Q: The target is an elicitor-responsive protein 3-like from Typha, possibly one domain of it: MFPVNYGIQNQTLEVRVLGCNMLRNTEYFTTQDPYVILEYGGTKYRTRTCTDGGRNPSFNDRFLIRLIEGLLEMNIYVWNSNTFMSDTFIGSGRVQLQTVIDVGYSGDPCMLQTTSERYAGQVNLIMHYSGANVSVSLLPTLFMGYISFLKPFN

The starting design is an 87-residue minibinder: SEEEIRKEAIKLLKKIVKNLNDPKKLDKYRKKMLKDIKKMRKKKAKYANLSDEEYDIAEKLISKDFRAVVQYLAYEFGVDVEPVLKQ

Structure prediction before any mutation:
Amino acid sequence: MFPVNYGIQNQTLEVRVLGCNMLRNTEYFTTQDPYVILEYGGTKYRTRTCTDGGRNPSFNDRFLIRLIEGLLEMNIYVWNSNTFMSDTFIGSGRVQLQTVIDVGYSGDPCMLQTTSERYAGQVNLIMHYSGANVSVSLLPTLFMGYISFLKPFN
Amino acid sequence: SEEEIRKEAIKLLKKIVKNLNDPKKLDKYRKKMLKDIKKMRKKKAKYANLSDEEYDIAEKLISKDFRAVVQYLAYEFGVDVEPVLKQ
Repeated sequence: MFPVNYGIQNQTLEVRVLGCNMLRNTEYFTTQDPYVILEYGGTKYRTRTCTDGGRNPSFNDRFLIRLIEGLLEMNIYVWNSNTFMSDTFIGSGRVQLQTVIDVGYSGDPCMLQTTSERYAGQVNLIMHYSGANVSVSLLPTLFMGYISFLKPFN
Repeated sequence: SEEEIRKEAIKLLKKIVKNLNDPKKLDKYRKKMLKDIKKMRKKKAKYANLSDEEYDIAEKLISKDFRAVVQYLAYEFGVDVEPVLKQ
């Protein structure tokens, strides 16, 4: 059997978690301390906790994720870290990997929802996949030709 | 020269990148580029030495994933997209 996504198994996806915007606020009197969990293929990756990050935390955590043939979705969870009680859930979302696998790069935000499907903010991430070799040489080659088409005597 | 073409490529990418968060303006660039590429393709190897299969793949990516295509090209040509992506 030759599955459609034959060529991605064990290849590396680079994910940079930049930060979040407009996160749901889970603390009334203090500033929340968010962190992000990426979940793919039963493996979890956690950012640092952004202490006093509030609604718009910044990270700069980079993860190398091994791709699994046929698994084109990644889950994102955002939590508020607590010292004296269980961490508080802020929101979750799902990232489709087809675009970054096809193109090699994706900087689309991931929209977050609460368990009752209310808007909970977004996670800003950049993904890069070098295994998109056709896109790497194909698109730059095409674009150089496009410029020549637009400006025949440059 | 290739150097002059690359300079113009960077110039155009900077213009397009400013519109990454404006779907209507980005769509105008996408539609124009697709129309022009179909014309280029009729000229065979004059502008880009790509097979029919490679053109098919490129047109599909530009049609369905243009925002990502612009970001990838920006990355390859050294145009910084992070300020726009952090909005």

How does it sit?

A: Every structure and outcome here is a computational prediction, not a measurement. The binder's four helices gather around the target helix running from Leu138 to Leu150. Binder helix 4 also reaches target Val103, Tyr105 and Gly107.

Q: What does mutating binder Gln71 to Arg do?

A: Gln71, in helix 4, rests on target Tyr105 and hydrogen-bonds to the Gly107 backbone. The modelled interface deteriorates. Arginine bonds to target Asn124 instead, and binder Arg67 loses its salt bridge to target Asp108. The added positive charge may unsettle this patch.

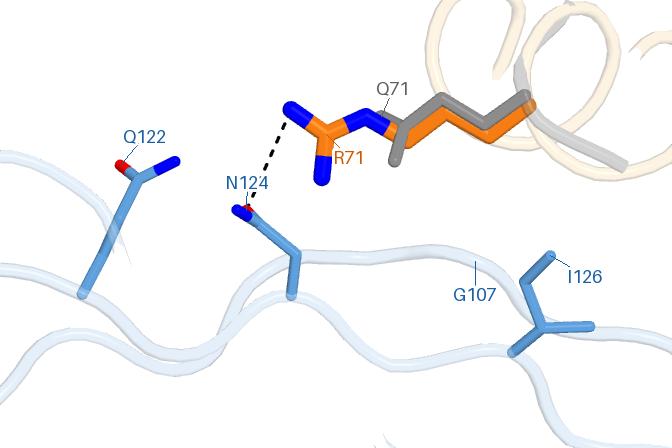
Gln71 to Arg, with the old binder overlaid on the new pose, the old side chain gray, the new one orange, and target Gly107, Gln122, Asn124 and Ile126 blue. Here and below, any dashes link polar atoms that lie close in one sampled model; the description keeps to bonds found in a majority of the models.

Q: And binder Glu4 to Asp?

A: This helix 1 residue has no stable partner on the target. The modelled interface is essentially unchanged, so the starting design remains the current lead. Aspartate finds no partner either, which probably explains the tolerance.

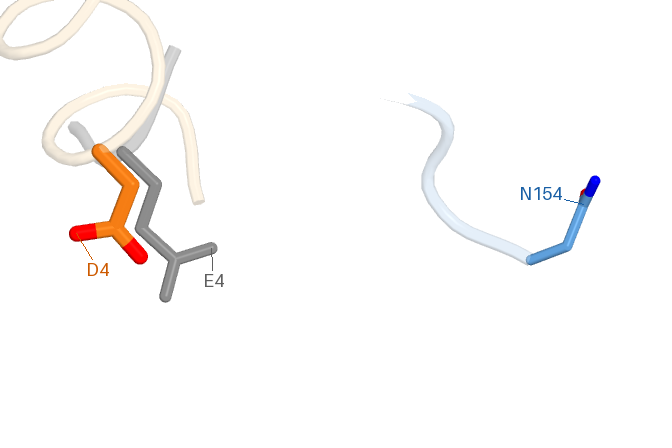
Glu4 to Asp, with target Asn154.

Q: What about binder Leu61 to Glu?

A: Leu61, in helix 3, grazes target Asp102, Val103, Ser135 and Leu139. The modelled interface deteriorates sharply. The binder shifts, and glutamate only brushes target Val103 and Tyr105. A negative charge probably suits neither the greasy neighbors nor the nearby acid.

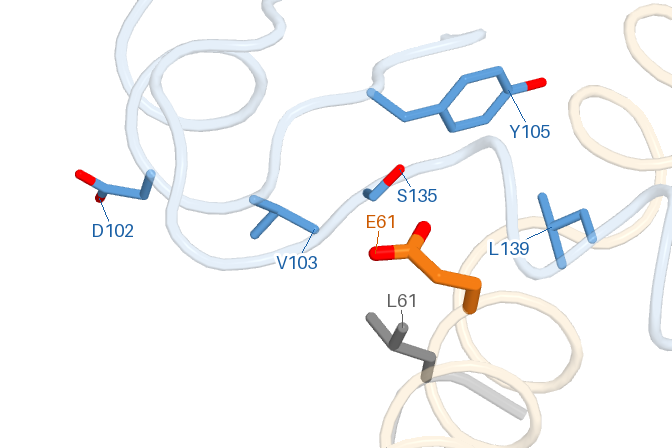
Leu61 to Glu, with target Asp102, Val103, Tyr105 and Leu139.

Q: How does binder Asp65 to Glu fare?

A: Asp65, in the loop before helix 4, hydrogen-bonds to target Thr99 and lies near the like charge of target Asp102. The modelled interface holds about level. Glutamate keeps the bond and reaches target Val103, but is still an acid.

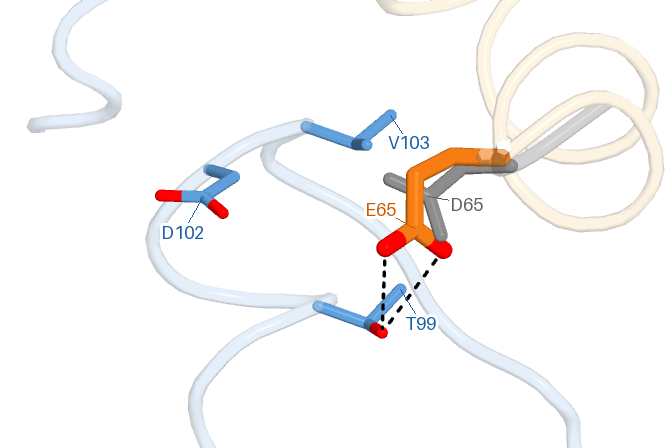
Asp65 to Glu, with target Thr99, Asp102 and Val103.

Q: And binder Asp65 to Asn?

A: The starting point is the same aspartate beside target Thr99 and Asp102. The modelled interface improves, and this design becomes the current lead. Asparagine leans on target Val103 and gives up the hydrogen bond. Relief from charge repulsion plausibly outweighs that loss.

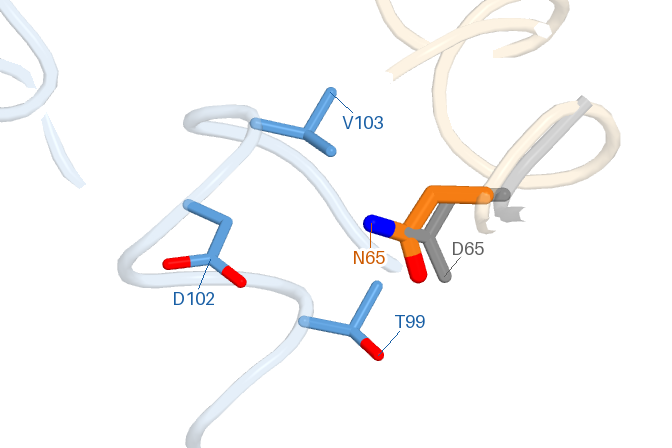
Asp65 to Asn, with target Thr99, Asp102 and Val103.

Q: With Asn65 in place, what does binder Glu54 to Val do?

A: Glu54, in helix 3, lies against target Leu138. Here the modelled interface deteriorates. Valine keeps that contact and adds target Ser135, but binder Leu12 and Met33 lose target Tyr146 and Phe143, respectively. The local gain seems to cost hydrophobic packing elsewhere.

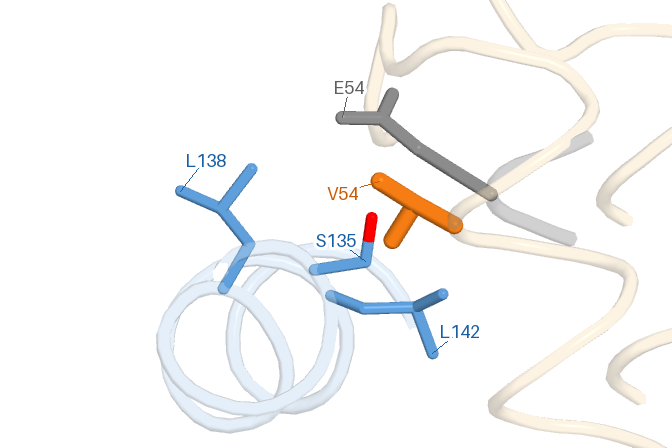
Glu54 to Val, with target Ser135, Leu138 and Leu142.

Q: What about binder Gln71 to Met?

A: Glutamine touches target Tyr105 and Gly107, bonding to the latter's backbone. The modelled interface stays much the same, and the mutation is not kept. Methionine lies along target Ser106, Gly107 and Ile126, so flexible, neutral packing may compensate for the lost bond.

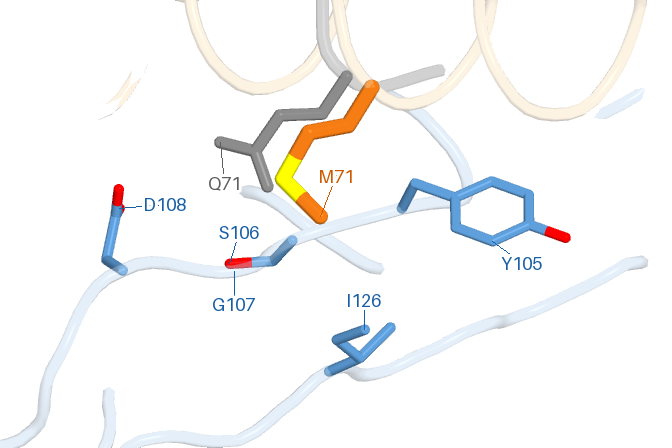
Gln71 to Met, with target Tyr105, Ser106, Gly107 and Ile126.

Q: And binder Ala9 to Ile?

A: Ala9, in helix 1, sits against target Phe143 and Ile147. With isoleucine, the modelled interface deteriorates. It adds target Met144, but binder Leu12 and Leu13 both lose target Phe143. The extra bulk probably holds its neighbors off the ring.

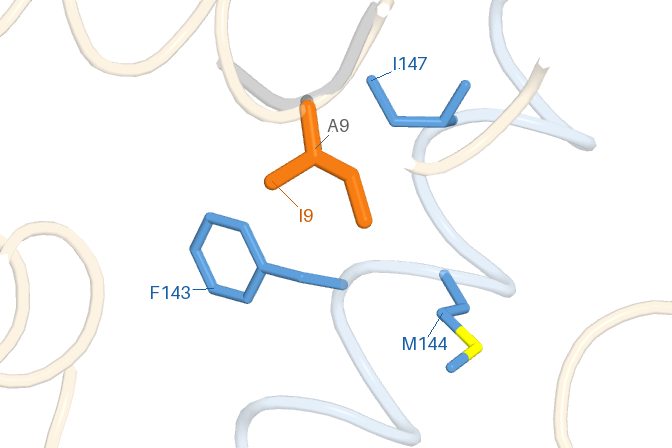
Ala9 to Ile, with target Phe143, Met144 and Ile147.

Q: What happens with binder Asn65 to Arg?

A: Asn65 contacts target Val103. The modelled interface deteriorates, although arginine keeps that contact, hydrogen-bonds to target Thr99 and forms a salt bridge with target Asp102. These contacts do not explain the result.

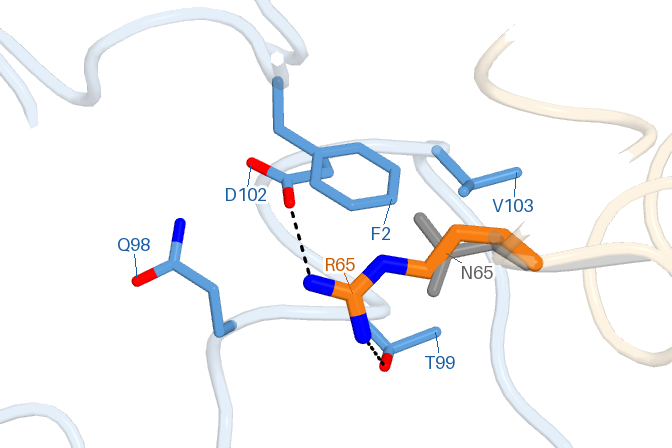
Asn65 to Arg, with target Thr99, Asp102 and Val103.

Q: And binder Gln71 to Lys?

A: Glutamine again starts against target Tyr105 and Gly107. The modelled interface deteriorates greatly. Lysine pairs with target Asp108, while binder positions 67 and 71 both lose hydrogen bonds to the target Gly107 backbone. As with arginine, a positive charge here appears to disrupt existing interactions.

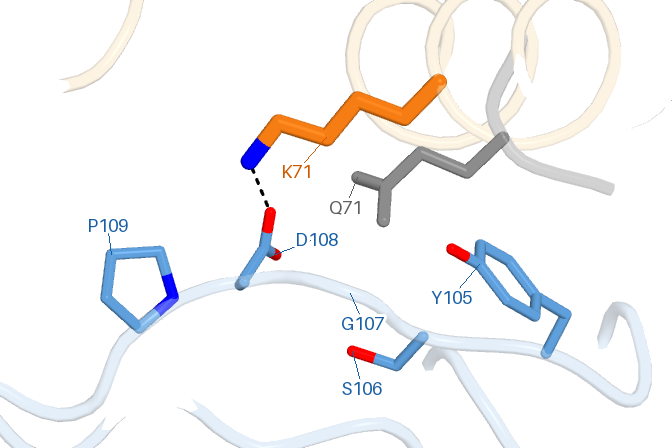
Gln71 to Lys, with target Tyr105, Gly107 and Asp108.

Q: How about binder Tyr72 to Phe?

A: Tyr72, in helix 4, contacts target Tyr105, Ser135, Leu139 and Pro140, and hydrogen-bonds to the Val136 backbone. Little changes in the modelled interface, and tyrosine stays. Phenylalanine nestles among target Val103, Tyr105, Val136, Leu139 and Pro140, suggesting that the ring matters more than the hydroxyl in this pose.

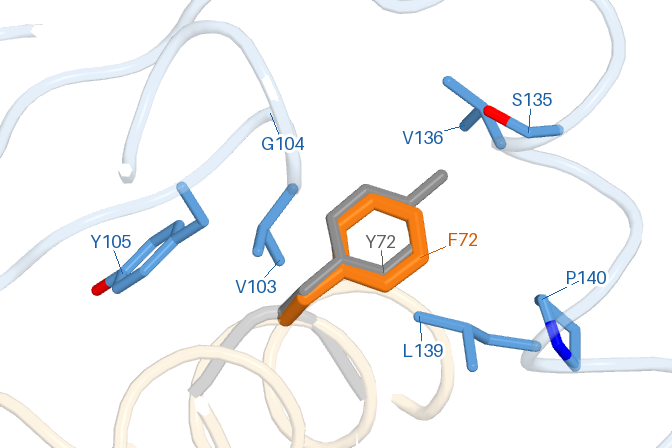
Tyr72 to Phe, with target Val103, Tyr105, Val136, Leu139 and Pro140.

Q: What does binder Leu85 to Ser do?

A: Leu85, in the binder's tail, rests on target Gly107 and Ile126. The modelled interface improves, making this design, with Asn65, the current lead. Serine has no lasting target contact, but the binder repositions: its Ile57 gains target Val103 and Tyr105, and its Ala58 moves from target Leu138 to Leu142. Releasing the hydrophobic tail may allow a better overall fit.

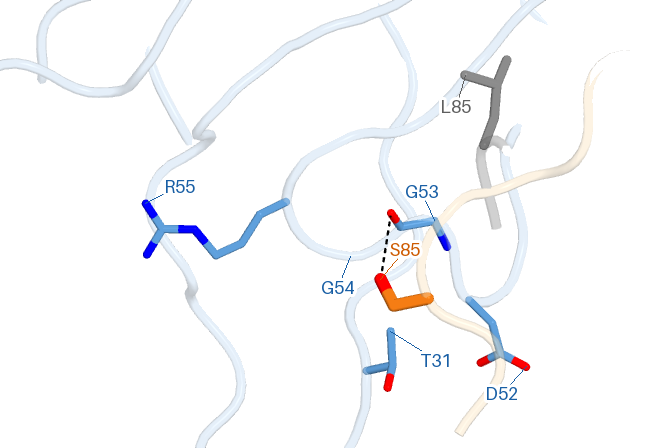
Leu85 to Ser, with the old binder overlaid on the new pose and target Thr31, Asp52, Gly53 and Arg55.

Q: From there, what about binder Gln71 to Ile?

A: Gln71 now touches target Leu18 and hydrogen-bonds to its backbone and to target Ser58. The modelled interface deteriorates steeply. Isoleucine meets target Ile126 in a shifted pose, and binder Ile57 and Ala58 lose their new contacts. Glutamine's bonds, which isoleucine cannot make, probably help hold the current lead's pose.

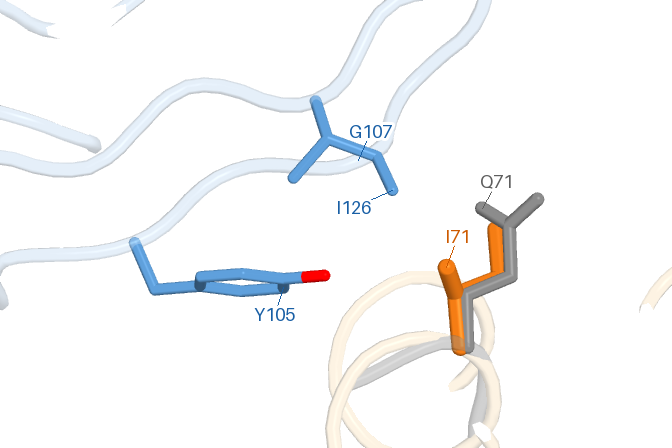
Gln71 to Ile, with the old binder overlaid on the new pose and target Tyr105, Gly107 and Ile126.

Q: And binder Ala58 to Thr?

A: Ala58, in helix 3, touches target Leu142. The modelled interface deteriorates by a wide margin. Threonine also reaches target Leu138 and Leu139, but the binder moves and its Leu50 loses target Leu138 and Thr141. The site may be too tight for a branched, polar residue.

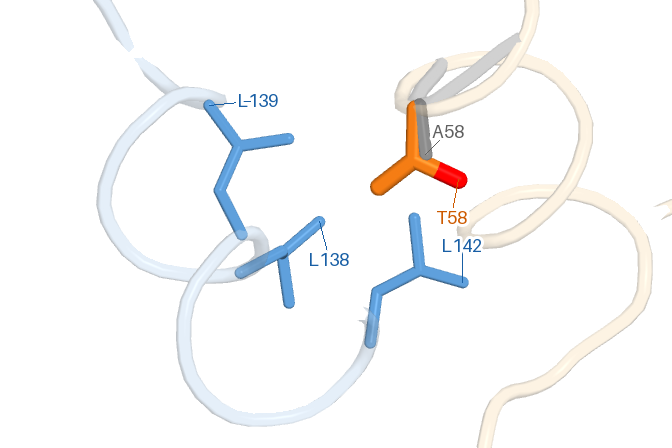
Ala58 to Thr, with the old binder overlaid on the new pose and target Leu138, Leu139 and Leu142.

Q: How does binder Tyr72 to Ser fare?

A: Tyr72 now spans target Arg16, Leu18, Ile126 and Leu139. The modelled interface deteriorates severely. The pose changes, and serine merely skims target Val103, Tyr105, Ser135 and Leu139. It is probably too small to replace the ring.

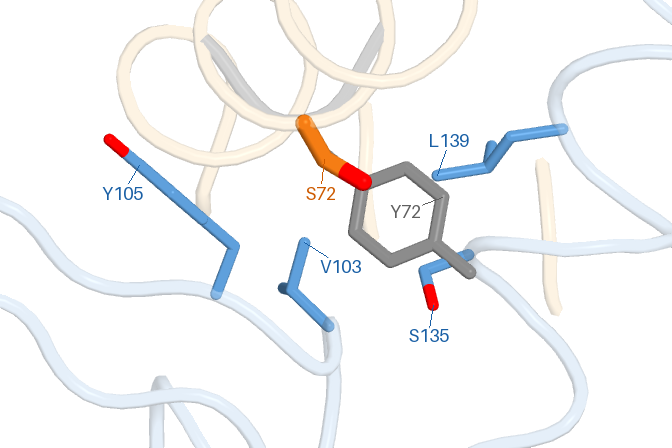
Tyr72 to Ser, with the old binder overlaid on the new pose and target Val103, Tyr105, Ser135 and Leu139.

Q: What about binder Val84 to Ile?

A: This tail residue lightly brushes target Gly53 and Asn56. The modelled interface is about the same, so valine stays. Isoleucine only grazes target Asp52, apparently too little contact to matter.

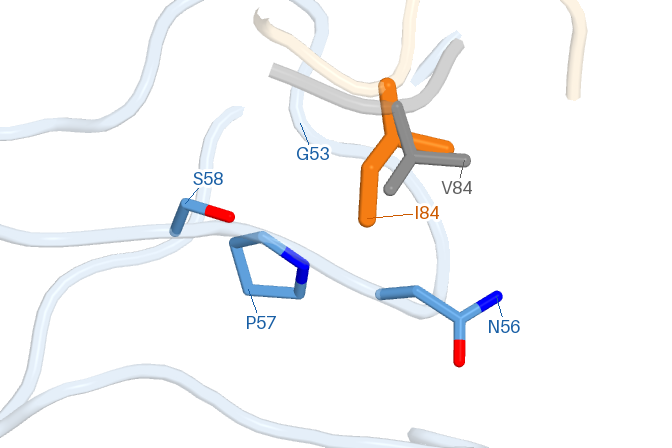
Val84 to Ile, with target Gly53, Asn56, Pro57 and Ser58.

Q: And binder Tyr72 to Lys?

A: The tyrosine links target Leu139 to the strand residues Arg16, Leu18 and Ile126. The modelled interface deteriorates sharply. Lysine lies against target Tyr105, Val136 and Leu139 in a shifted pose, without those strand contacts. A long, charged chain seems a poor substitute for a broad aromatic face.

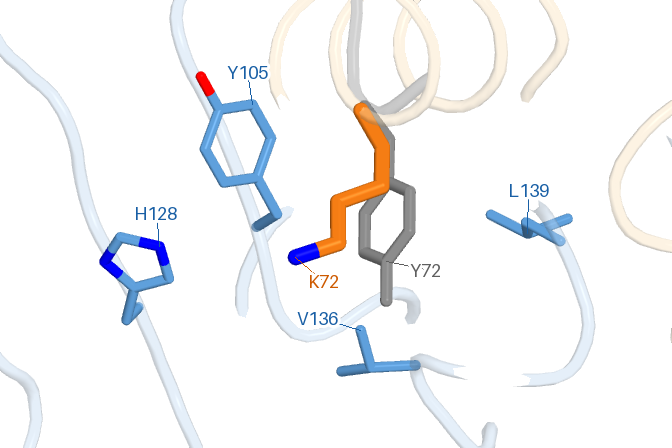
Tyr72 to Lys, with the old binder overlaid on the new pose and target Tyr105, His128, Val136 and Leu139.

Q: What does binder Glu4 to Leu do?

A: Glu4 still lacks a stable target contact. The modelled interface hardly changes. Leucine just brushes target Phe153, so this position is probably peripheral.

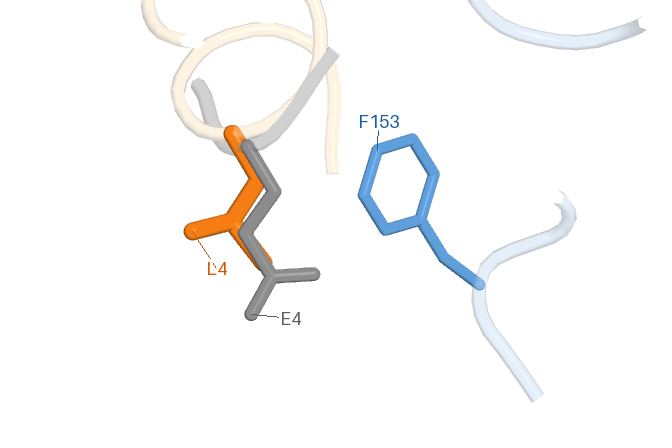
Glu4 to Leu, with target Phe153.

Q: Which design is best overall?

A: The one carrying Asp65 to Asn and Leu85 to Ser. Its modelled interface improves greatly over the start and is predicted with confidence. Its sequence is: SEEEIRKEAIKLLKKIVKNLNDPKKLDKYRKKMLKDIKKMRKKKAKYANLSDEEYDIAEKLISKNFRAVVQYLAYEFGVDVEPVSKQ

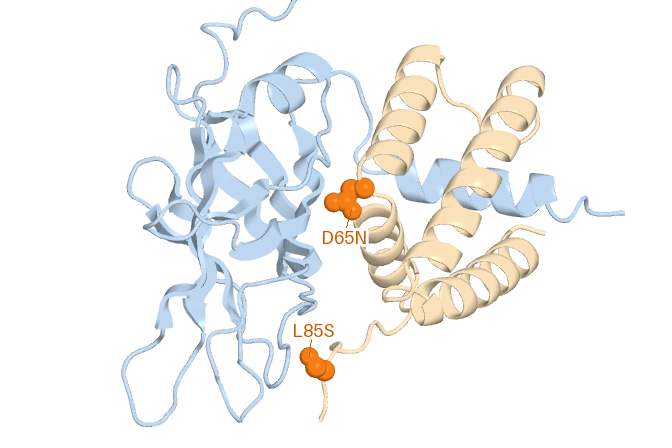
The final complex, with the target pale blue, the binder pale orange, and binder Asn65 and Ser85 as orange spheres.

Q: What does this target want from a binder?

A: The predictions favor a hydrophobic cradle around target Leu142, Phe143, Tyr146 and Phe149, including binder Leu12, Met33, Met40, Tyr47, Leu50, Leu73 and Phe77, though no mutation tests those positions. On the binder, they also favor small alanines at 9 and 58, hydrophobic leucine at 61, neutral asparagine at 65, hydrogen-bonding glutamine at 71, an aromatic ring at 72 and small, polar serine at 85.

They disfavor added bulk at those alanines, valine at 54, an acid at 61, and positive charge at 65, 71 or 72. An extra contact or salt bridge is not enough in these models: the surrounding packing and hydrogen bonds seem to matter more.